Side-chain swaps in a minibinder directed at UDP-N-acetylmuramoyl-L-alanyl-D-glutamate synthetase

The starting design is an 82-residue minibinder, largely helical with a short strand, that the modelling cannot place reliably on its target. That target is UDP-N-acetylmuramoyl-L-alanyl-D-glutamate synthetase from a Chloroflexota bacterium, possibly just one domain of the enzyme. All structures and binding outcomes here are computed, and none has been measured.

Target sequence: MRAGVEGFGGVPHRLELVRTWGGAAWYNDSIATAPERAIAAICAFDEPLVLLLGGRDKKLPWDELATLIHQRVDHVILFGEAADLIERAIRSQASERPYTLARCEDLRQAVQAVAEVVEPGDVVLLSPGGTSFDAFRDFAERGEQYRLWVNELS

Starting design: GLKERLREVARELRRAYKRLKREEKREAPNLKGYSIIGFDEYFEKLLEKDPEKAERQLRRMKKVIKLLEKELEKVKARKAAQ

Co-folded model of the target and the binder:
Amino acid sequence: MRAGVEGFGGVPHRLELVRTWGGAAWYNDSIATAPERAIAAICAFDEPLVLLLGGRDKKLPWDELATLIHQRVDHVILFGEAADLIERAIRSQASERPYTLARCEDLRQAVQAVAEVVEPGDVVLLSPGGTSFDAFRDFAERGEQYRLWVNELS
Amino acid sequence: GLKERLREVARELRRAYKRLKREEKREAPNLKGYSIIGFDEYFEKLLEKDPEKAERQLRRMKKVIKLLEKELEKVKARKAAQ
Repeated sequence: MRAGVEGFGGVPHRLELVRTWGGAAWYNDSIATAPERAIAAICAFDEPLVLLLGGRDKKLPWDELATLIHQRVDHVILFGEAADLIERAIRSQASERPYTLARCEDLRQAVQAVAEVVEPGDVVLLSPGGTSFDAFRDFAERGEQYRLWVNELS
Repeated sequence: GLKERLREVARELRRAYKRLKREEKREAPNLKGYSIIGFDEYFEKLLEKDPEKAERQLRRMKKVIKLLEKELEKVKARKAAQ
């Protein structure tokens, strides 16, 4: 199968590489408005993952994603309206693998917090699993703002 | 060695997290914080199978400790201003 070339620069907001910063590859998957989509995004990578989850819950289950997080994700940053619900889902499952989890009030703070903990070789993945309507017009605006804030990192 | 450093950092992270959660409980219940879960057996297994990944995780956990300390200072400052 051909490597995932999607035209001249890929599809905006769908596993879109935004920037290499801090030695990490920062991806925008803002289109992930349901937990099942975030699962698919995580599975695209073998690298150590720093995952940004959040937004508004669609009243969909988060338990399968929580299981995958315990298997694959080294650091989770939660933001937005669904942060409490997502944290409960993750913490309700036992983990035999160390990970760190942080909460931020919004996506901008989440980007800044990730910047403080990334390691070279990480993939930073915004794949929220929730809709953007708690703070944005749509997932495209969320992805555009994420891109902007990631590009502002110094 | 590395195994001892990983265990020490894991203990420090658990301690910092508990301290932050204790301070948050004394403040408003909706304050945000950090949550860390670590286990001795997993780190030993990781060290044996992938020393590079173990070292990476050690470095990340040290950075998270600093972030937790910053958050604790913010909580204390808000309490002192009340």

Every swap is in the binder, and each variant is built on and compared with the best design so far.

(1) For Y34K+L67N, the computed call is that binding is down. The swaps replace an aromatic ring on the binder's strand and a leucine in helix 3 with polar side chains. Neither version docks convincingly, so contacts cannot explain the drop, and the starting design stays.

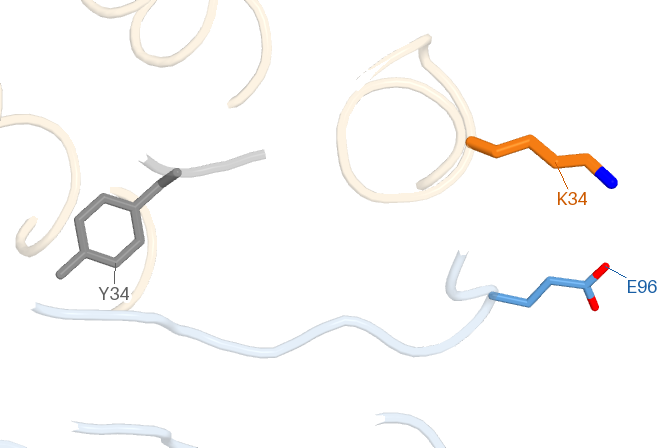
Y34K near target Glu96, with the earlier binder laid onto the new pose; in close-ups the old side chain is gray, the new one orange and target residues blue. Each close-up shows one of several predicted models, with close polar atoms joined by dashes; the discussion ignores those that don't recur across predictions.

(2) With F43L+R56F, the binder likely ranks below the starting design. Helix 2 loses a ring, while helix 3 trades a positive charge for one. The placement remains uncertain, and neither swap is kept.

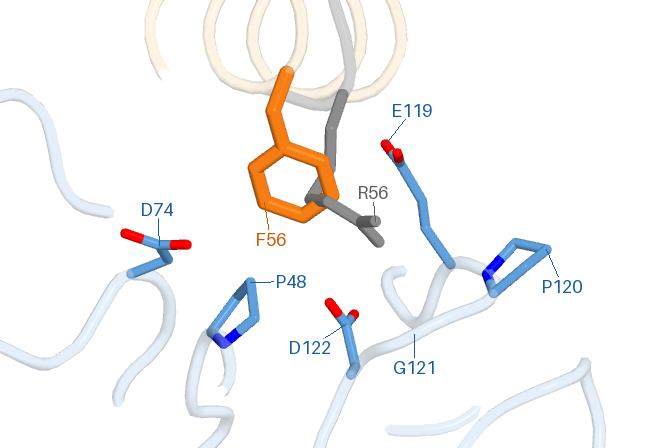
R56F with target Pro48, Asp74 and Glu119 to Asp122.

(3) If S35E+F39A+K63V is introduced, the predicted verdict for binding is impairment. The strand gains an acid, the following loop loses a bulky ring, and helix 3 loses a lysine. Without a dependable pose, the cost cannot be traced to any of them.

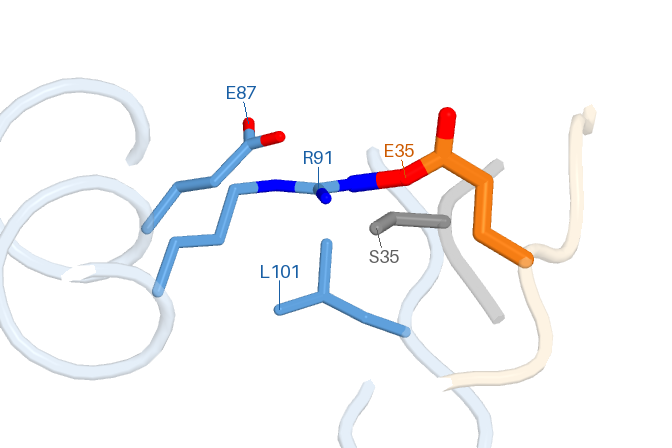
S35E with target Glu87, Arg91 and Leu101.

(4) In the Y34E+R59H variant, the binder's modelled hold on the target is weaker. Its docking is still unresolved. Both charged replacements for Tyr34 on the strand have now fared poorly, although each came with a swap in helix 3.

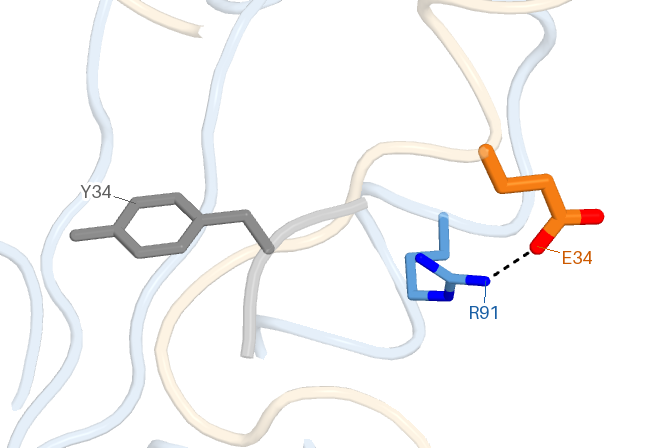
Y34E near target Arg91, with the earlier binder laid onto the new pose.

(5) The prediction for K32R+F43L+R59I is that binding falls. The loop before the strand keeps its charge, helix 2 again loses its ring, and helix 3 becomes more hydrophobic. No reliable interface emerges to explain the result, and the starting design stands.

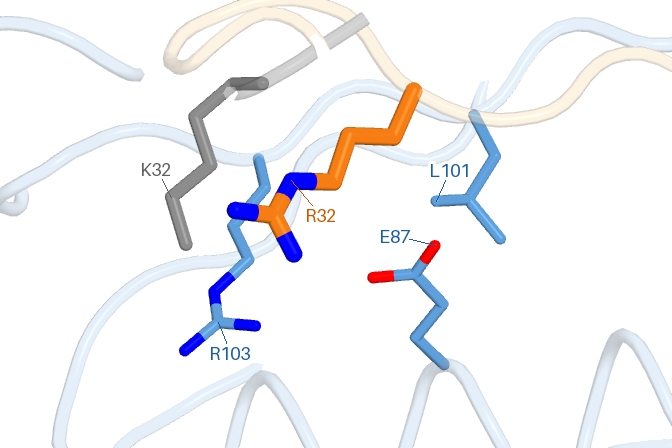
K32R near target Glu87, Leu101 and Arg103, with the earlier binder laid onto the new pose.

(6) With I36F+F39M, the binder is expected to rank below the starting design. An aromatic ring is added to the strand and removed from the next loop. The binder still finds no settled position, and both swaps are dropped.

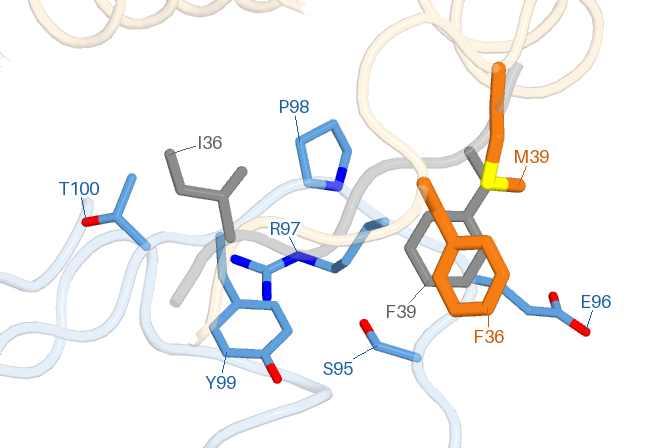
I36F and F39M with target Ser95 to Thr100.

(7) If Y34F+S35H is introduced, the computed verdict is a large improvement. The binder now has a defined pose, in which Phe34 rests against target Ile77, Ala102, Ala113 and Val117, a nonpolar patch suited to a hydrophobic ring. The backbone of binder His35 hydrogen-bonds to that of target Leu101, pairing the binder's strand with a target strand. Strand pairing beside a buried ring plausibly fixes the binder in place, though the swaps' separate contributions are unknown. This becomes the best design so far.

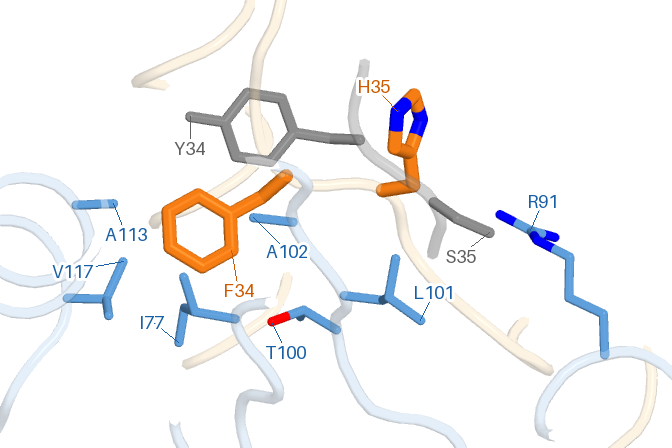
Y34F and S35H with target Ile77, Arg91, Thr100 to Ala102, Ala113 and Val117.

(8) In the F34W+K63I+L67Y variant, the predicted hold is much weaker. Binder Trp34 keeps most of the phenylalanine's partners and adds target Thr100, with a hydrogen bond, and Leu101, but loses Ile77. In helix 3, Ile63 still meets target Val117 and now reaches Glu119, Tyr67 lies against target Glu116 as the leucine did, and binder Lys70 gains a salt bridge to Glu116. These added contacts do not explain the loss. The larger indole may fit poorly, or isoleucine may be ill suited beside an acid. The variant is set aside.

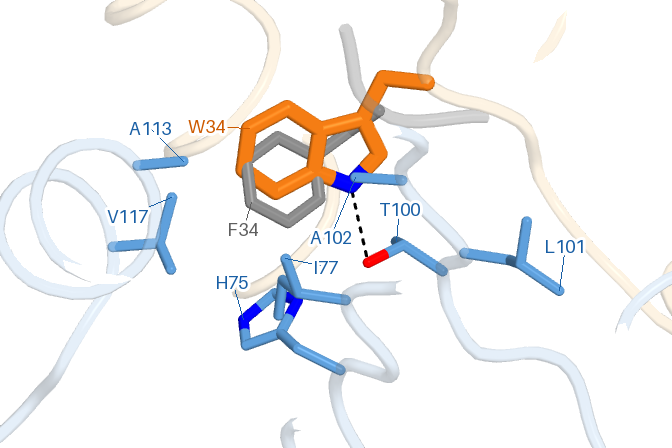
F34W with target His75, Ile77, Thr100 to Ala102, Ala113 and Val117.

(9) For A16E+Y42G+Q57F, the computed call is that binding is up. Position 16, in helix 1, has no lasting target contact either way. In the loop, Tyr42 had lain along target Ser95 to Arg97 and hydrogen-bonded to the Ser95 backbone, whereas glycine only grazes that region. In helix 3, Phe57 gives up the glutamine's hydrogen bonds to target Asp74 and the Pro98 backbone and settles against Pro98 and Tyr99, both good partners for an aromatic ring.

Elsewhere, binder Lys32 gains a salt bridge to target Asp84 and contact with Arg103, and binder Gly33 pairs with the Arg103 backbone, while Phe34 leaves target Ile77, Ala113 and Val117. The longer strand pairing and new ring contact may outweigh the losses. All three swaps are carried forward in the best design so far.

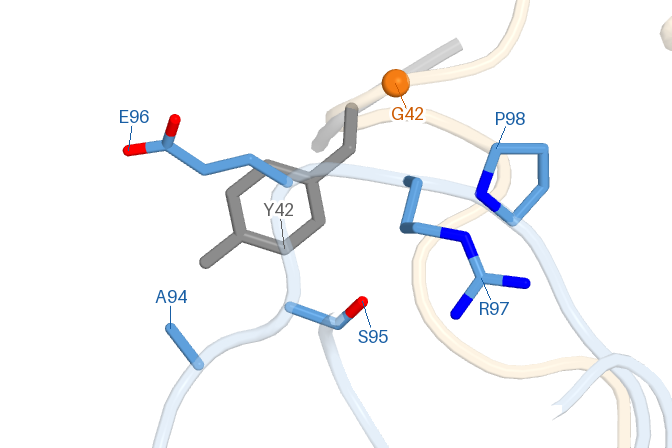
Y42G with target Ala94 to Pro98.

(10) With F34M+F43N+K63D, the binder likely ranks far below the best design so far, and its pose becomes uncertain. The swaps remove the rings that met target Ala102 and Pro98. They also reverse the charge of binder Lys63, which touched target Val117, hydrogen-bonded to the Val118 backbone and formed a salt bridge with Glu119. Aspartate would be expected to repel that glutamate, though any of the changes could contribute.

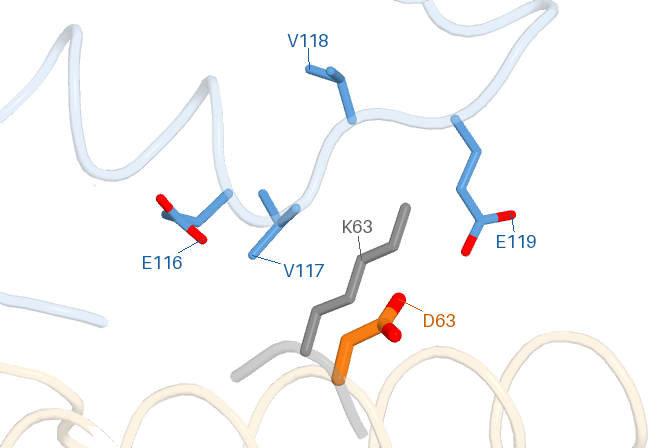
K63D with target Glu116 to Glu119.

(11) If E41R+F57H+K63Y is introduced, the predicted verdict is severe impairment. Loop position 41 loses its faint contact with target Ser95 and Glu96. Binder His57 keeps touching target Pro98 and restores the glutamine's hydrogen bonds, but loses Tyr99. Tyr63 stays against target Val117 and bonds to the Glu116 backbone, giving up the links to Val118 and Glu119.

Binder Phe34 returns to its nonpolar patch, while the Lys32 salt bridge, the Gly33 pairing and a hydrogen bond from His35 to target Arg91 disappear. This partly reverses variant 9, suggesting that a polar residue at 57 accompanies a less favorable seating of the strand. None of the swaps is kept.

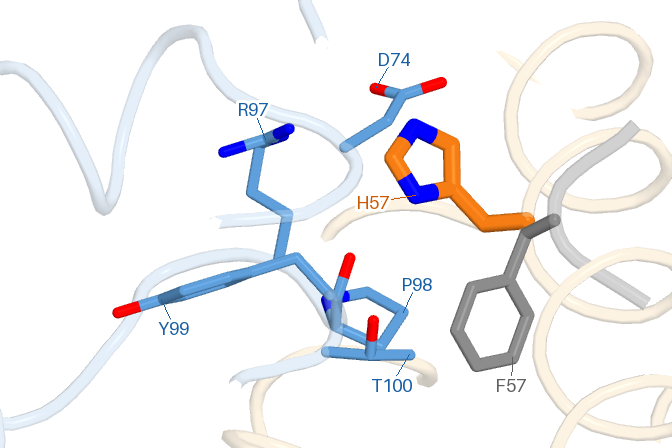
F57H with target Asp74 and Arg97 to Thr100.

(12) In the F39A+R60E variant, the modelled hold is far weaker, and the binder can no longer be placed reliably. Phe39, in the loop, only brushed target Pro98. Arg60, in helix 3, formed salt bridges with target Asp74 and Asp122, lay against His75 and hydrogen-bonded to the Val117 backbone. Putting an acid between those aspartates is the likelier cause.

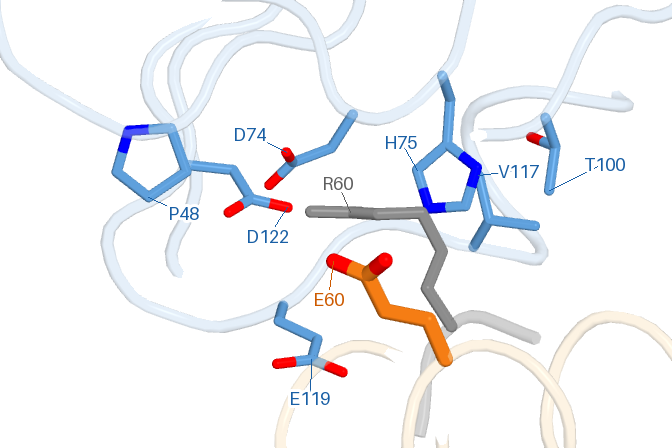
R60E with target Pro48, Asp74, His75, Thr100, Val117, Glu119 and Asp122.

(13) The prediction for G42D+R59Y+K63R is that binding falls sharply. Again no dependable pose remains. Tyrosine cannot reproduce the salt bridge from binder Arg59 to target Glu119, and Asp42 puts an acid where glycine skimmed target Glu96, which may be repulsive. Arg63 preserves the lysine's charge, but that does not rescue the combination, and its own effect is unknown.

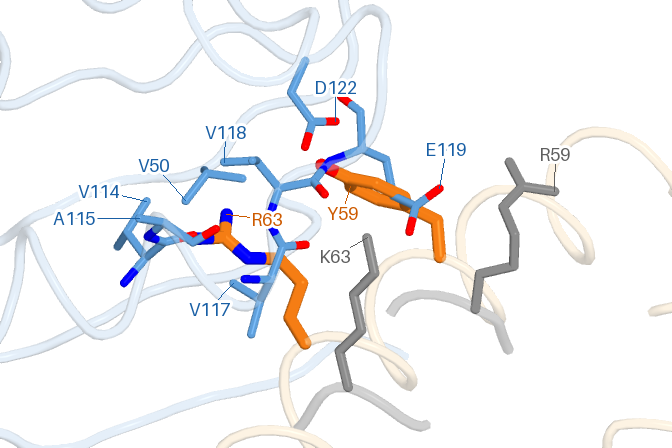
K63R and R59Y with target Val50, Val114, Val117 to Glu119 and Asp122, the variant laid onto the earlier design's pose.

(14) With F39L+R60P, the binder is expected to rank well below the best design so far. Leu39 grazes target Pro98 much as phenylalanine did. Pro60 merely touches target Asp74, forfeiting the arginine's salt bridges, and may also distort helix 3. The pose shifts, so that binder Arg59 takes up target Asp122, and binder Phe57 and Met61 reach target Arg97 and Pro98, respectively. Binder Lys32 loses target Asp84 and Arg103. The new contacts apparently fail to compensate.

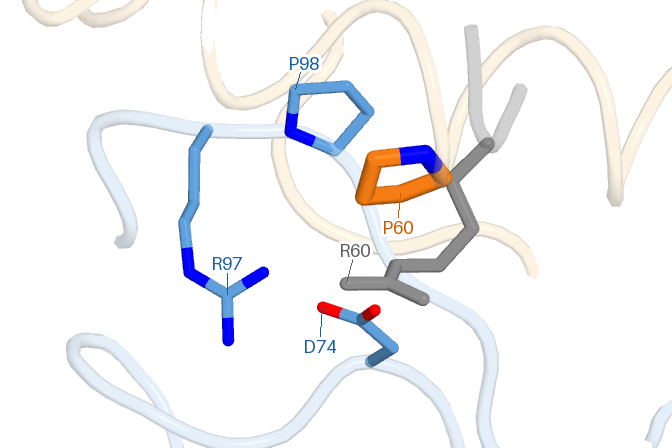
R60P with target Asp74, Arg97 and Pro98, the earlier binder laid onto the new pose.

(15) If K32I+R56L+R60F is introduced, the computed verdict is a large impairment, and the docking becomes unresolved. Binder Arg56 had touched target Pro48, hydrogen-bonded to the Pro120 backbone and formed a salt bridge with Asp122. It, Lys32 and Arg60 all become hydrophobic, which probably leaves target Asp74, Asp84 and Asp122 without their charged partners.

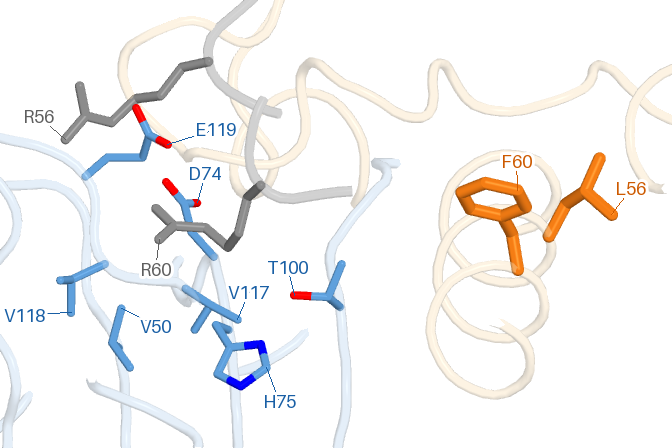
R60F and R56L with target Val50, Asp74, His75, Thr100 and Val117 to Glu119, the variant laid onto the earlier design's pose.

(16) In the E41D+F43I+R60V variant, the predicted hold is much weaker. Binder Asp41 remains marginal, near target Ser95, and Ile43 only skims the target Pro98 that phenylalanine covered. Val60 touches target Glu119 but makes none of the arginine's polar contacts. Acidic, cyclic, aromatic and branched replacements for Arg60 have all accompanied large losses, which points to the arginine even though no variant changes it alone.

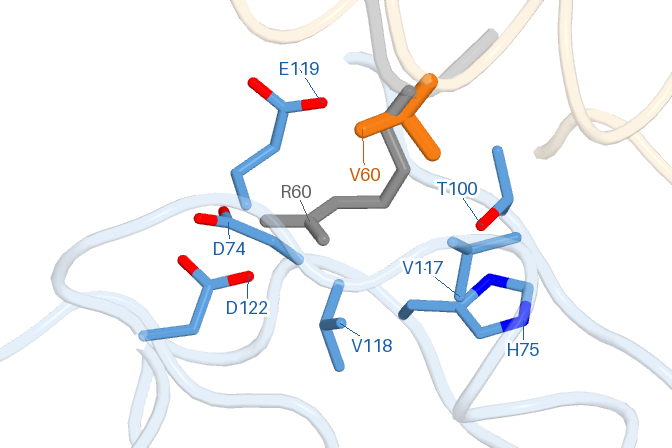
R60V with target Asp74, His75, Thr100, Val117 to Glu119 and Asp122.

(17) For F34Y+I37R+V64I, the computed call is that binding is essentially flat. Binder Tyr34 meets target Ala102 as phenylalanine did, so the hydroxyl seems tolerable here, and its removal may not have driven the gain in variant 7. On the strand, Arg37 keeps the backbone pairing and contact with target Tyr99 and adds a hydrogen bond to it, but leaves Leu101 and lies against the like-charged Arg91. In helix 3, Ile64 adds target Val117 to its Thr100 contact, while binder Lys45 loses its salt bridge to target Glu96. Gains and losses may cancel, and the best design so far is retained.

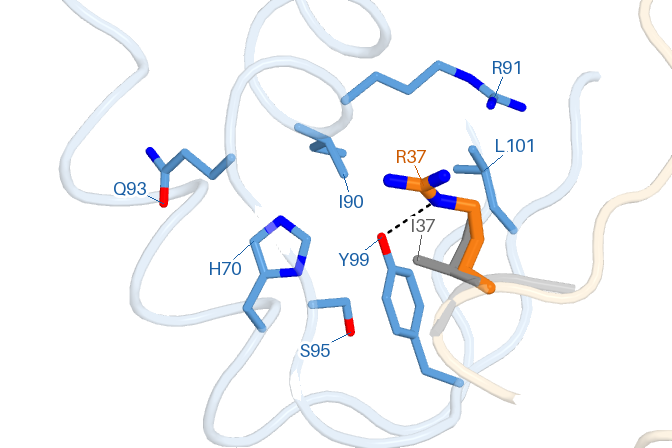
I37R with target His70, Ile90, Arg91, Gln93, Ser95, Tyr99 and Leu101.

(18) With R56V+M61N, the binder likely ranks far below the best design so far. In helix 3, Val56 makes no lasting contact, losing target Pro48, Pro120 and Asp122, while position 61 stays peripheral near target Thr100. Binder Phe34 regains target Ala113 and Val117 and binder Lys45 settles against target Glu96, but binder Lys32 loses target Asp84 and Arg103. Removing Arg56 is the more plausible cause, consistent with the other hydrophobic swaps there.

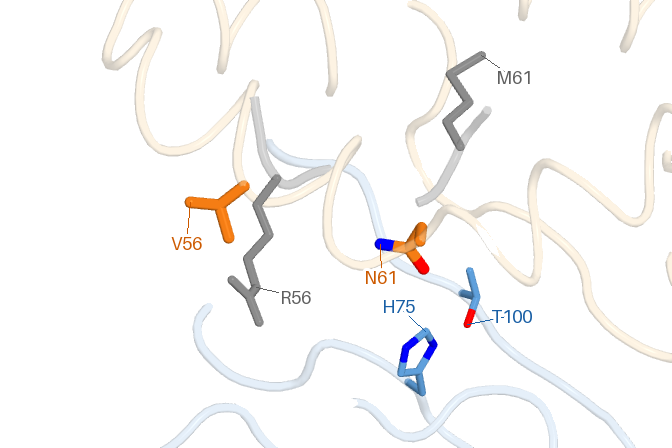
R56V and M61N with target His75 and Thr100, the earlier binder laid onto the new pose.

(19) If F34N+E41I+F43H is introduced, the predicted verdict is severe impairment. Binder Asn34 leaves target Ala102 and only brushes Arg103, His43 keeps just a faint contact with target Pro98, and Ile41 stays marginal. The pose shifts, bringing binder Asp40 to target Tyr99 and binder Phe57 to target Thr100, while binder Lys32 again loses its partners. Polar side chains seem poor substitutes for the phenylalanines on these nonpolar surfaces, and the swaps are discarded.

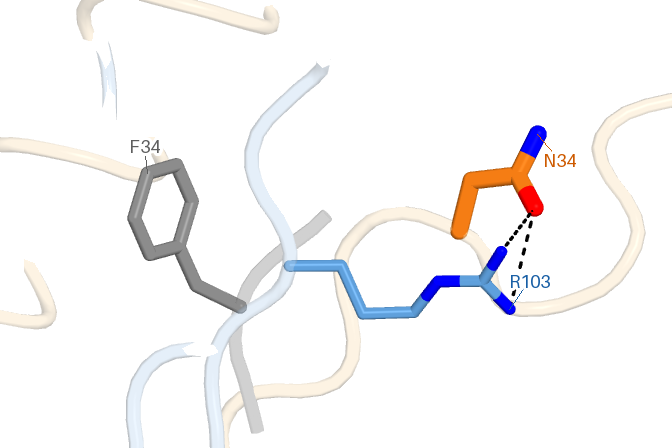
F34N near target Arg103, with the earlier binder laid onto the new pose.

The best design overall is variant 9, which differs from the start by A16E+Y34F+S35H+Y42G+Q57F. It is predicted to bind far better than the starting design, through a confidently modelled interface.

Final design: GLKERLREVARELRREYKRLKREEKREAPNLKGFHIIGFDEGFEKLLEKDPEKAERFLRRMKKVIKLLEKELEKVKARKAAQ

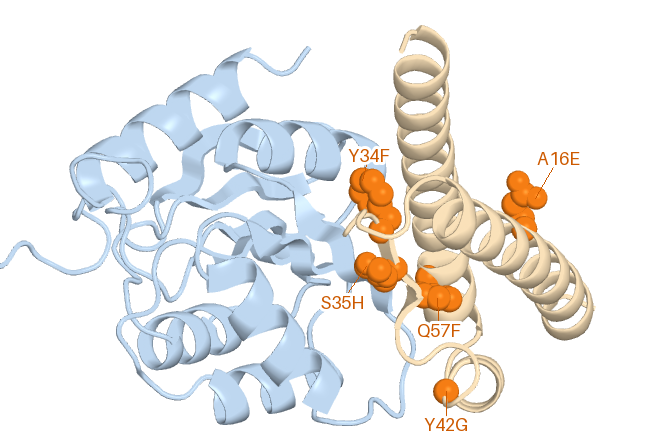
The final complex, with the target pale blue, the binder pale orange and side chains that differ from the start as orange spheres.

For this target, the predictions favor a binder strand paired with the target strand from Tyr99 to Arg103, through the backbones of binder Gly33, His35 and Ile37. Along it they favor phenylalanine or tyrosine at 34 against target Ala102, histidine at 35 within hydrogen-bonding reach of target Arg91, and lysine at 32 beside target Asp84. Position 37 appears more tolerant. Phenylalanines at binder positions 43 and 57, together with Leu46, cover target Pro98, with Phe57 also meeting Tyr99, and glycine suffices at 42.

The predictions also favor a basic face on helix 3, where binder Arg56, Arg59, Arg60 and Lys63 meet target Asp74, Glu119 and Asp122 and nearby backbone. The case is strongest for Arg60, followed by Arg56. They disfavor neutralizing or reversing these charges, making positions 43 or 57 polar, and placing anything much larger, smaller or more polar than phenylalanine or tyrosine at 34. Because every variant combines swaps, these preferences are inferences from recurring patterns.